Engineer: The target is Prophage Lp2 protein 31 from Paucilactobacillus, possibly just one domain of it, and we have a 70-residue minibinder.

Target: MSELGLFEQQTIFSSHIDKEKTQRNVKRLLKDELPRLERIAGESLIKAASMDGMPKAPSRGNSQEDRIVQRLTAHEIIVASIKAIHACSATSEQVLDMLYLQKMSDTMVYMTIGYQKSQFYNHVKPKALMEFSEAFMYDDIKAYK

Starting binder: EEEEELESALEEFREVIRKLLRFFIRNGSLDSKALKEFFKQNPDAKEVLEKYASAIDLMREKAKDEEEEQ

In silico complex, binder last:
Amino acid sequence: MSELGLFEQQTIFSSHIDKEKTQRNVKRLLKDELPRLERIAGESLIKAASMDGMPKAPSRGNSQEDRIVQRLTAHEIIVASIKAIHACSATSEQVLDMLYLQKMSDTMVYMTIGYQKSQFYNHVKPKALMEFSEAFMYDDIKAYK
Amino acid sequence: EEEEELESALEEFREVIRKLLRFFIRNGSLDSKALKEFFKQNPDAKEVLEKYASAIDLMREKAKDEEEEQ
Repeated sequence: MSELGLFEQQTIFSSHIDKEKTQRNVKRLLKDELPRLERIAGESLIKAASMDGMPKAPSRGNSQEDRIVQRLTAHEIIVASIKAIHACSATSEQVLDMLYLQKMSDTMVYMTIGYQKSQFYNHVKPKALMEFSEAFMYDDIKAYK
Repeated sequence: EEEEELESALEEFREVIRKLLRFFIRNGSLDSKALKEFFKQNPDAKEVLEKYASAIDLMREKAKDEEEEQ
């Protein structure tokens, strides 16, 4: 019986994820870069949903093309991030939404939902960040040992 | 056939996004200056996005909007 090869493959695969670096990458994206990307995109998801009164500039000239290319990349990353948040489990989605879309402090989040501080930092938040990394369509956000 | 071409174009666009995210992870932020530097270092990526941006611009103009013409 040659079960060792399958077991070793599963063990090696699961041990290659650097969870701490992955969580740092996800936090950097969601906390630091999403606000910058919204500015580059020229709209927020809330504004996009109610943009009936917001005209679009025509795409002309080199500087407008460069700006549109930047807006397109920013928009894609924002949309992919929102989709990943909504694809998480209900608890993780709630936590990520409160932290990064509503921009509530960690303390406000765990007090509002009713977690103890240690439970939030040791279990709930790390799980939400890892679920995001698994749901995010661009798996480059994950780090490997 | 048309679906295959759309899938291929979308895949090229997504490959550009992957390269950009690797750039972000290793070297810095995604602000306007960082994006300009990424595209200067990756001119092929800029061409892919310019084609994709043109297609999206045409679709937005066609789908909606009686506002400005260019």

Where does the binder sit?

Analyst: Mainly on the target's helical stretches Asn25 to Ile40 and Glu65 to Ile77, and on its Phe136 to Ile141 segment. Every structure and binding effect here is computed rather than measured.

Engineer: The starting binder is our baseline. The first candidate is R14S+D57S. Binder Arg14 rests against target Met137 and Tyr138, while Asp57 has no steady partner. What's the predicted effect on binding?

Analyst: Strongly negative, with no reliable binding pose. Serine probably cannot cover the surface that arginine's long chain does, though either substitution could be responsible.

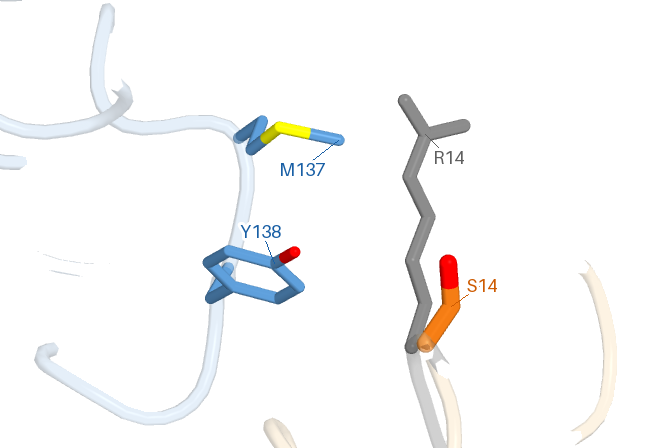
R14S beside target Met137 and Tyr138, with the old side chain gray, the new one orange and target residues blue. These views use one predicted model apiece and draw its polar contacts as dashes; the text follows the consensus of the predictions, so the two can differ.

Engineer: Can I17Y+L49V+D57L out-bind the baseline? Binder Ile17 touches target Thr73, Glu76 and Tyr138, and Leu49 touches target Val69 and Thr73.

Analyst: No, it is predicted to fall far short, and its placement is uncertain. Tyrosine may crowd a snug site, while the shorter valine may lose reach.

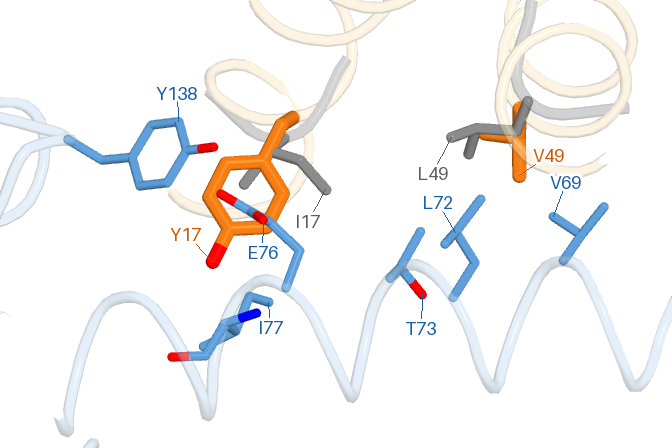
I17Y+L49V overlaid on the baseline pose, near target Val69, Thr73, Glu76 and Tyr138.

Engineer: Is F24W+I25L a gain or a loss? Binder Phe24 lies against target Arg28, Leu29 and Glu33, with a backbone hydrogen bond to Arg28. Ile25 meets target Asn25.

Analyst: A predicted gain, so it becomes the baseline. Trp24 keeps those neighbors, reaches target Ile141 and hydrogen-bonds to Glu33, though the Arg28 bond is gone. Leu25 still meets Asn25, while binder Phe39 and Leu49 lose target Thr73. Tryptophan's larger ring and NH donor plausibly suit this partly polar patch, but the substitutions aren't tested separately.

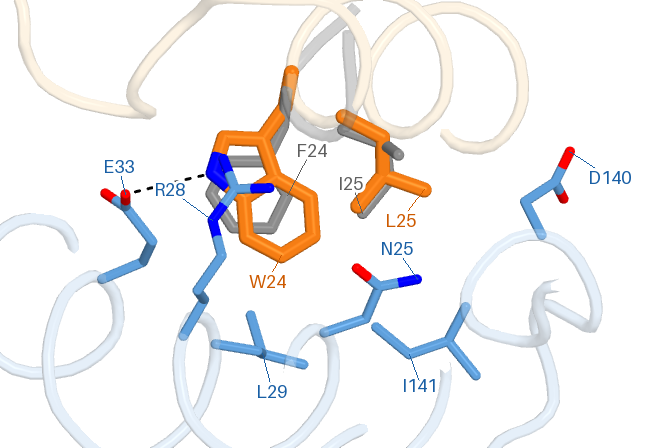
F24W+I25L with target Asn25, Arg28, Leu29, Glu33 and Ile141.

Engineer: Should we expect S29T+S32A+E50L to improve things? Binder Ser29 grazes target Glu33 and Arg36. Ser32 touches target Ile40 and hydrogen-bonds to Gln70. Glu50 sits near the like-charged target Glu65.

Analyst: No, expect a decline. Thr29 hydrogen-bonds to Glu33 and Arg36, and Leu50 contacts Glu65 and Val69. However, Ala32 loses the Gln70 bond and Trp24 loses its Glu33 bond, which may outweigh the additions.

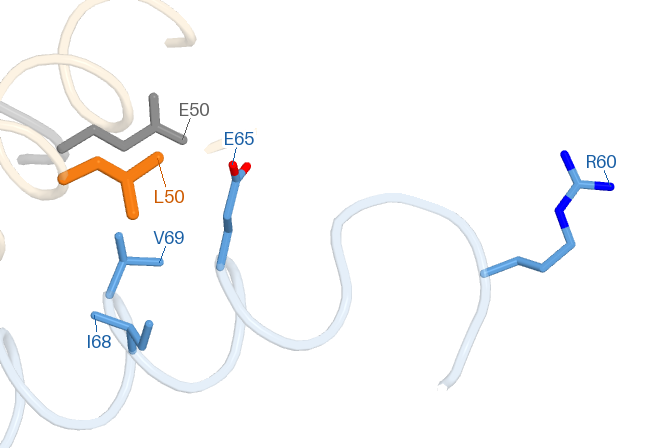
E50L with target Glu65, Ile68 and Val69.

Engineer: Does R18E+L35K+E50H sacrifice binding strength? Besides the Glu50 change, it replaces binder Arg18, which lies on target Tyr138 and salt-bridges to Asp140, and Leu35, which touches target Ile40 and Gln70.

Analyst: Yes, heavily, in the prediction, and no convincing complex emerges. Glu18 would face a like charge, and Lys35 would bring charge against nonpolar Ile40.

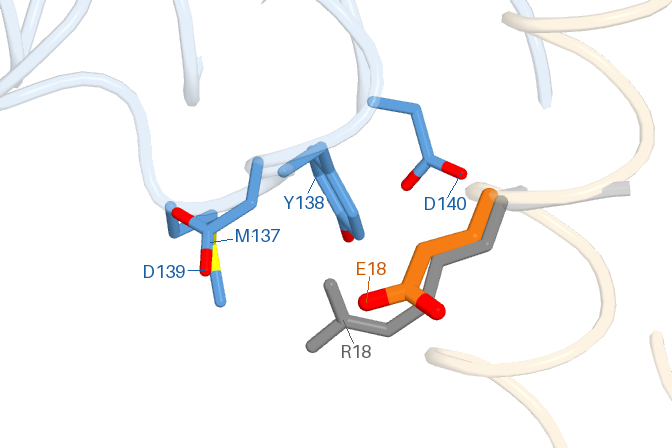
R18E overlaid on the baseline pose, near target Tyr138, Asp139 and Asp140.

Engineer: Is D31N+F39Y likely to make the binder stickier? Binder Asp31 brushes target Arg36 and Ile40, and Phe39 rests on target Val69.

Analyst: No, it is predicted to be far less sticky. Asn31 stays peripheral and Tyr39 keeps Val69, but Trp24's bond to target Glu33 and Ser32's contact with target Ile40 disappear. These small shifts don't readily explain so large a drop.

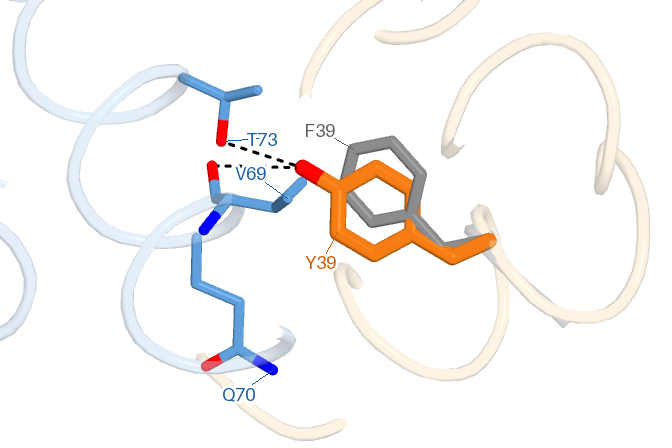
F39Y with target Val69, Gln70 and Thr73.

Engineer: What's the expected effect of L25R+E50D? Binder Leu25 touches target Asn25, and Glu50 is still near target Glu65.

Analyst: Very negative, with no dependable pose. Arginine might be repelled by target Arg28, and aspartate keeps the negative charge near Glu65.

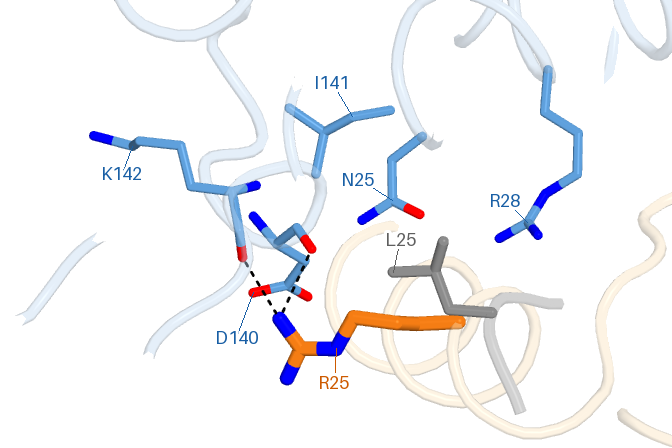
L25R with target Asn25, Arg28 and Asp140.

Engineer: Can R14K+K36Y+E50F beat the baseline? Binder Arg14 covers target Met137 and Tyr138, Lys36 skims target Gln70, and Glu50 faces target Glu65.

Analyst: No, it is modelled as far weaker and has no settled position. Lysine keeps the charge but lacks arginine's flat end group, which may matter, though the added rings could also fit poorly.

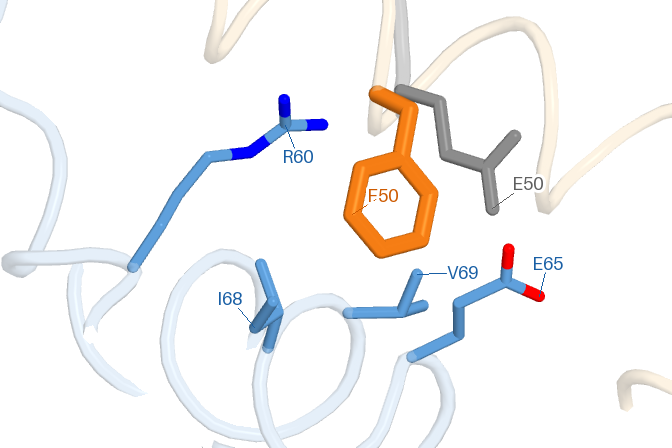
E50F overlaid on the baseline pose, near target Glu65, Ile68 and Val69.

Engineer: L49K+E50N replaces binder Leu49, on target Val69, and its neighbor Glu50, by target Glu65. Gain or loss?

Analyst: A predicted loss. Lys49 touches Val69 and Leu72, while Asn50 only grazes Glu65 and Val69. Binder Ile17 gains target Ile77, and Ser32 loses target Ile40. A charged lysine among nonpolar side chains may be the cost.

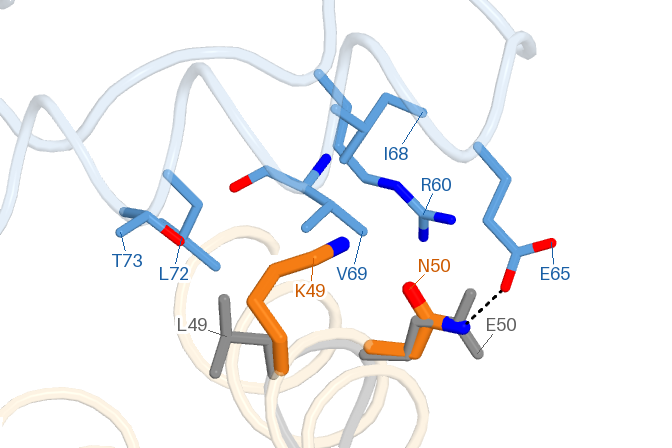
L49K+E50N with target Glu65, Val69 and Leu72.

Engineer: Should we expect improvement from R18F+D31S+A53E? Binder Arg18 pairs with target Asp140, Asp31 brushes target Arg36 and Ile40, and Ala53 lightly touches target Arg60 and Leu72.

Analyst: No, expect a steep decline, without a trustworthy pose. Phenylalanine, like glutamate earlier, cannot form that salt bridge, although the other substitutions may contribute.

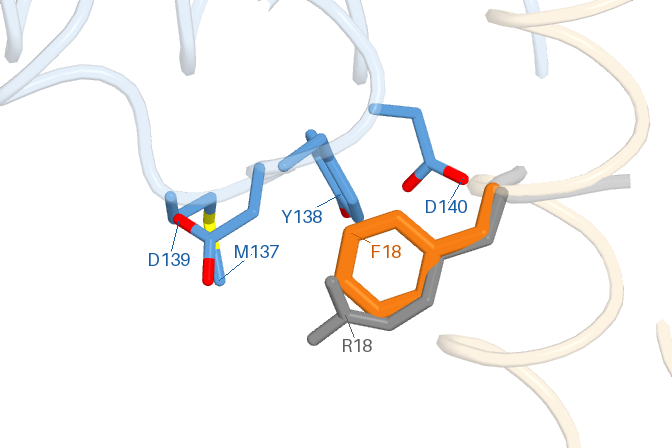
R18F overlaid on the baseline pose, near target Tyr138, Asp139 and Asp140.

Engineer: Does L21I+L35D give up binding strength? Binder Leu21 nestles against target Phe136 and Tyr138, and Leu35 against target Ile40 and Gln70.

Analyst: Yes, a great deal by prediction, and the binder can't be placed with confidence. As with lysine, a charge at position 35 probably suits Ile40 badly. Isoleucine's different branching may also fit the aromatic rings less well.

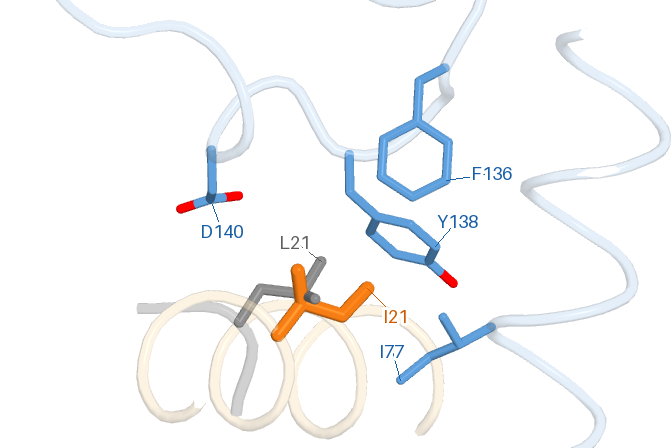
L21I overlaid on the baseline pose, near target Phe136 and Tyr138.

Engineer: Is E50L+I56L+A63E likely to be stickier? Binder Glu50 is near target Glu65, Ile56 only skims target Ala57, and Ala63 has no steady partner.

Analyst: Yes, predicted stickier, and it becomes the baseline. Leu50 contacts target Glu65, Ile68 and Val69, and Leu56 reaches target Met54. Glu63 makes no lasting contact, while binder Arg18 adds a salt bridge to target Asp139. Trading repulsion for nonpolar packing plausibly helps, but E50L also appears in an earlier losing candidate, so the credit belongs to the combination.

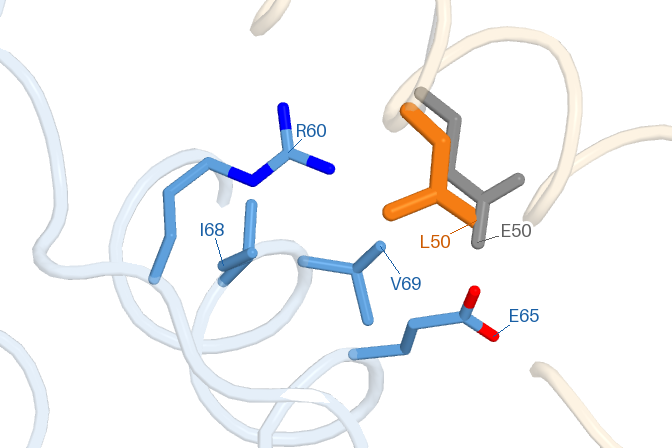
E50L with target Glu65, Ile68 and Val69.

Engineer: What effect is predicted for I17Y+K46G+L50V? Binder Ile17 touches target Thr73, Glu76 and Tyr138, Lys46 salt-bridges to target Glu65 and Asp66, and Leu50 covers target Ile68 and Val69.

Analyst: Sharply negative, with the pose unresolved. Tyrosine may again be too bulky, while glycine removes the salt bridges and could loosen the helix.

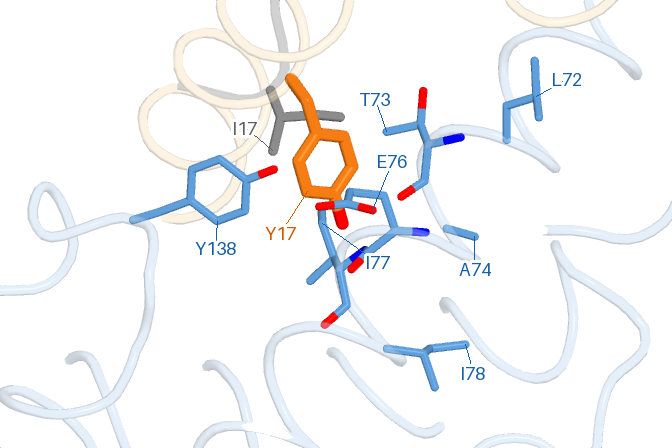
I17Y overlaid on the baseline pose, near target Thr73, Glu76, Ile77 and Tyr138.

Engineer: Can L50F+Y52W+A53V outdo the baseline? Binder Leu50 sits on target Glu65, Ile68 and Val69. Tyr52 and Ala53 graze target Leu72, and Ala53 also grazes Ile68.

Analyst: No, it falls far short computationally, with no credible docking. Enlarging these neighbors together may overcrowd the helix face.

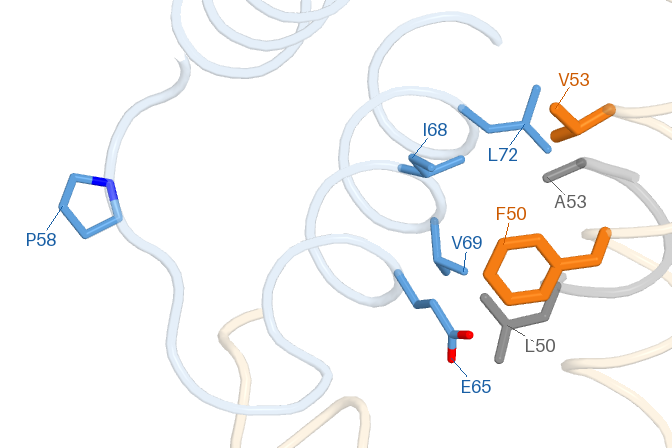
L50F+A53V with target Glu65, Ile68, Val69 and Leu72.

Engineer: Is L25P+S32A+R60Q a gain or a loss? Binder Leu25 meets target Asn25, Ser32 hydrogen-bonds to target Gln70, and Arg60 brushes target Met54 and Lys56.

Analyst: A large predicted loss, leaving the pose in doubt. Proline probably disrupts the first helix, and alanine lacks serine's hydrogen-bonding hydroxyl.

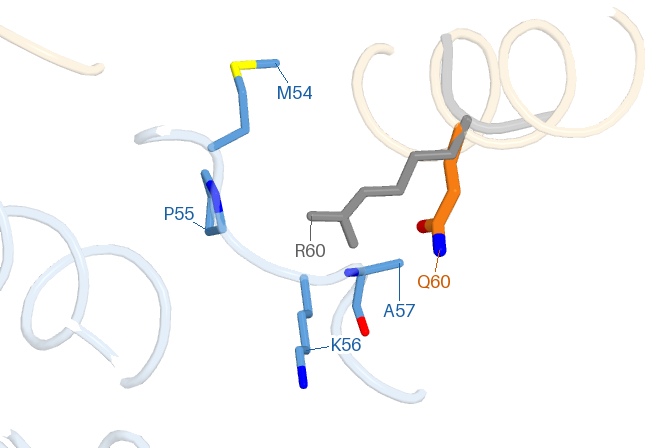
R60Q overlaid on the baseline pose, near target Met54 and Lys56.

Engineer: Should we expect F13L+L25P+K46I to help? Binder Phe13 lies on target Leu72 and Glu76, Leu25 on target Asn25, and Lys46 pairs with target Glu65 and Asp66.

Analyst: No, expect a major decline, and no pose stands out. Proline is again suspect, but leucine also offers less surface than phenylalanine, and isoleucine cannot pair with acids.

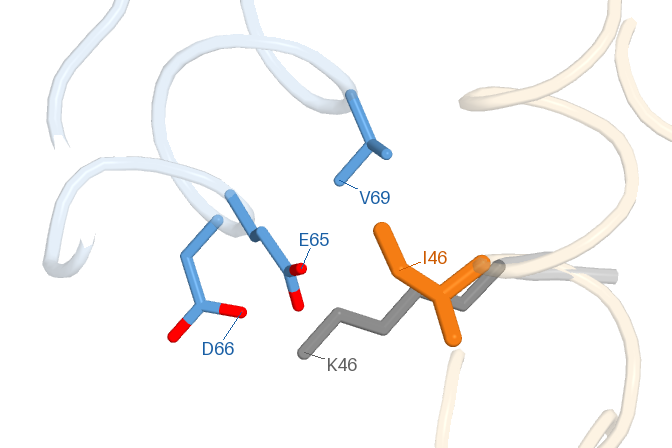
K46I overlaid on the baseline pose, near target Glu65, Asp66 and Val69.

Engineer: Which design comes out best overall?

Analyst: The one carrying F24W+I25L+E50L+I56L+A63E. It is predicted to bind far better than the start, with a confidently modelled interface.

Final binder: EEEEELESALEEFREVIRKLLRFWLRNGSLDSKALKEFFKQNPDAKEVLLKYASALDLMREKEKDEEEEQ

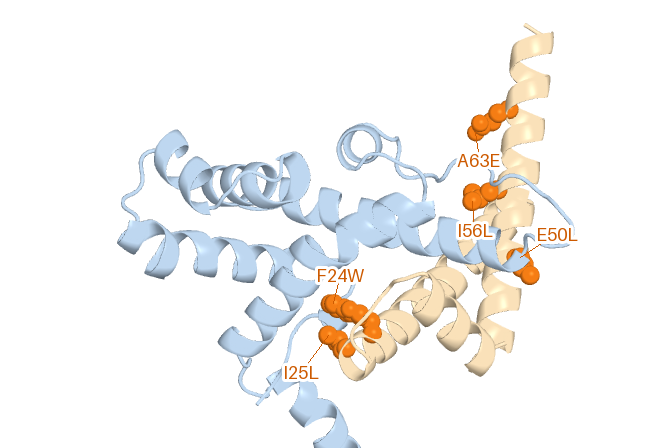
The final complex, with the target pale blue, the binder pale orange and side chains that differ from the start as orange spheres.

Engineer: So what does this target want from a binder?

Analyst: The predictions favor nonpolar packing flanked by positive charges, though every candidate combines substitutions, so individual preferences are inferred. On the binder's first helix, Phe13, Ile17, Leu20 and Leu21 cover the target surface from Leu72 and Thr73 across to Phe136 and Tyr138. Trp24 adds a broad ring and a hydrogen bond to target Glu33. Binder Leu30 and Leu35 meet target Leu37 and Ile40. Binder Phe39, Leu49 and Leu50 surround target Val69, and Leu56 reaches target Met54.

The favored polar anchors are binder Arg14 on target Met137 and Tyr138, Arg18 and Arg22 by target Asp140, Lys46 by target Glu65 and Asp66, and Ser32 bonded to target Gln70. The predictions argue against removing those anchors, placing charges at binder positions 35 or 49, putting aromatic rings at 17 or 50, or introducing proline at 25.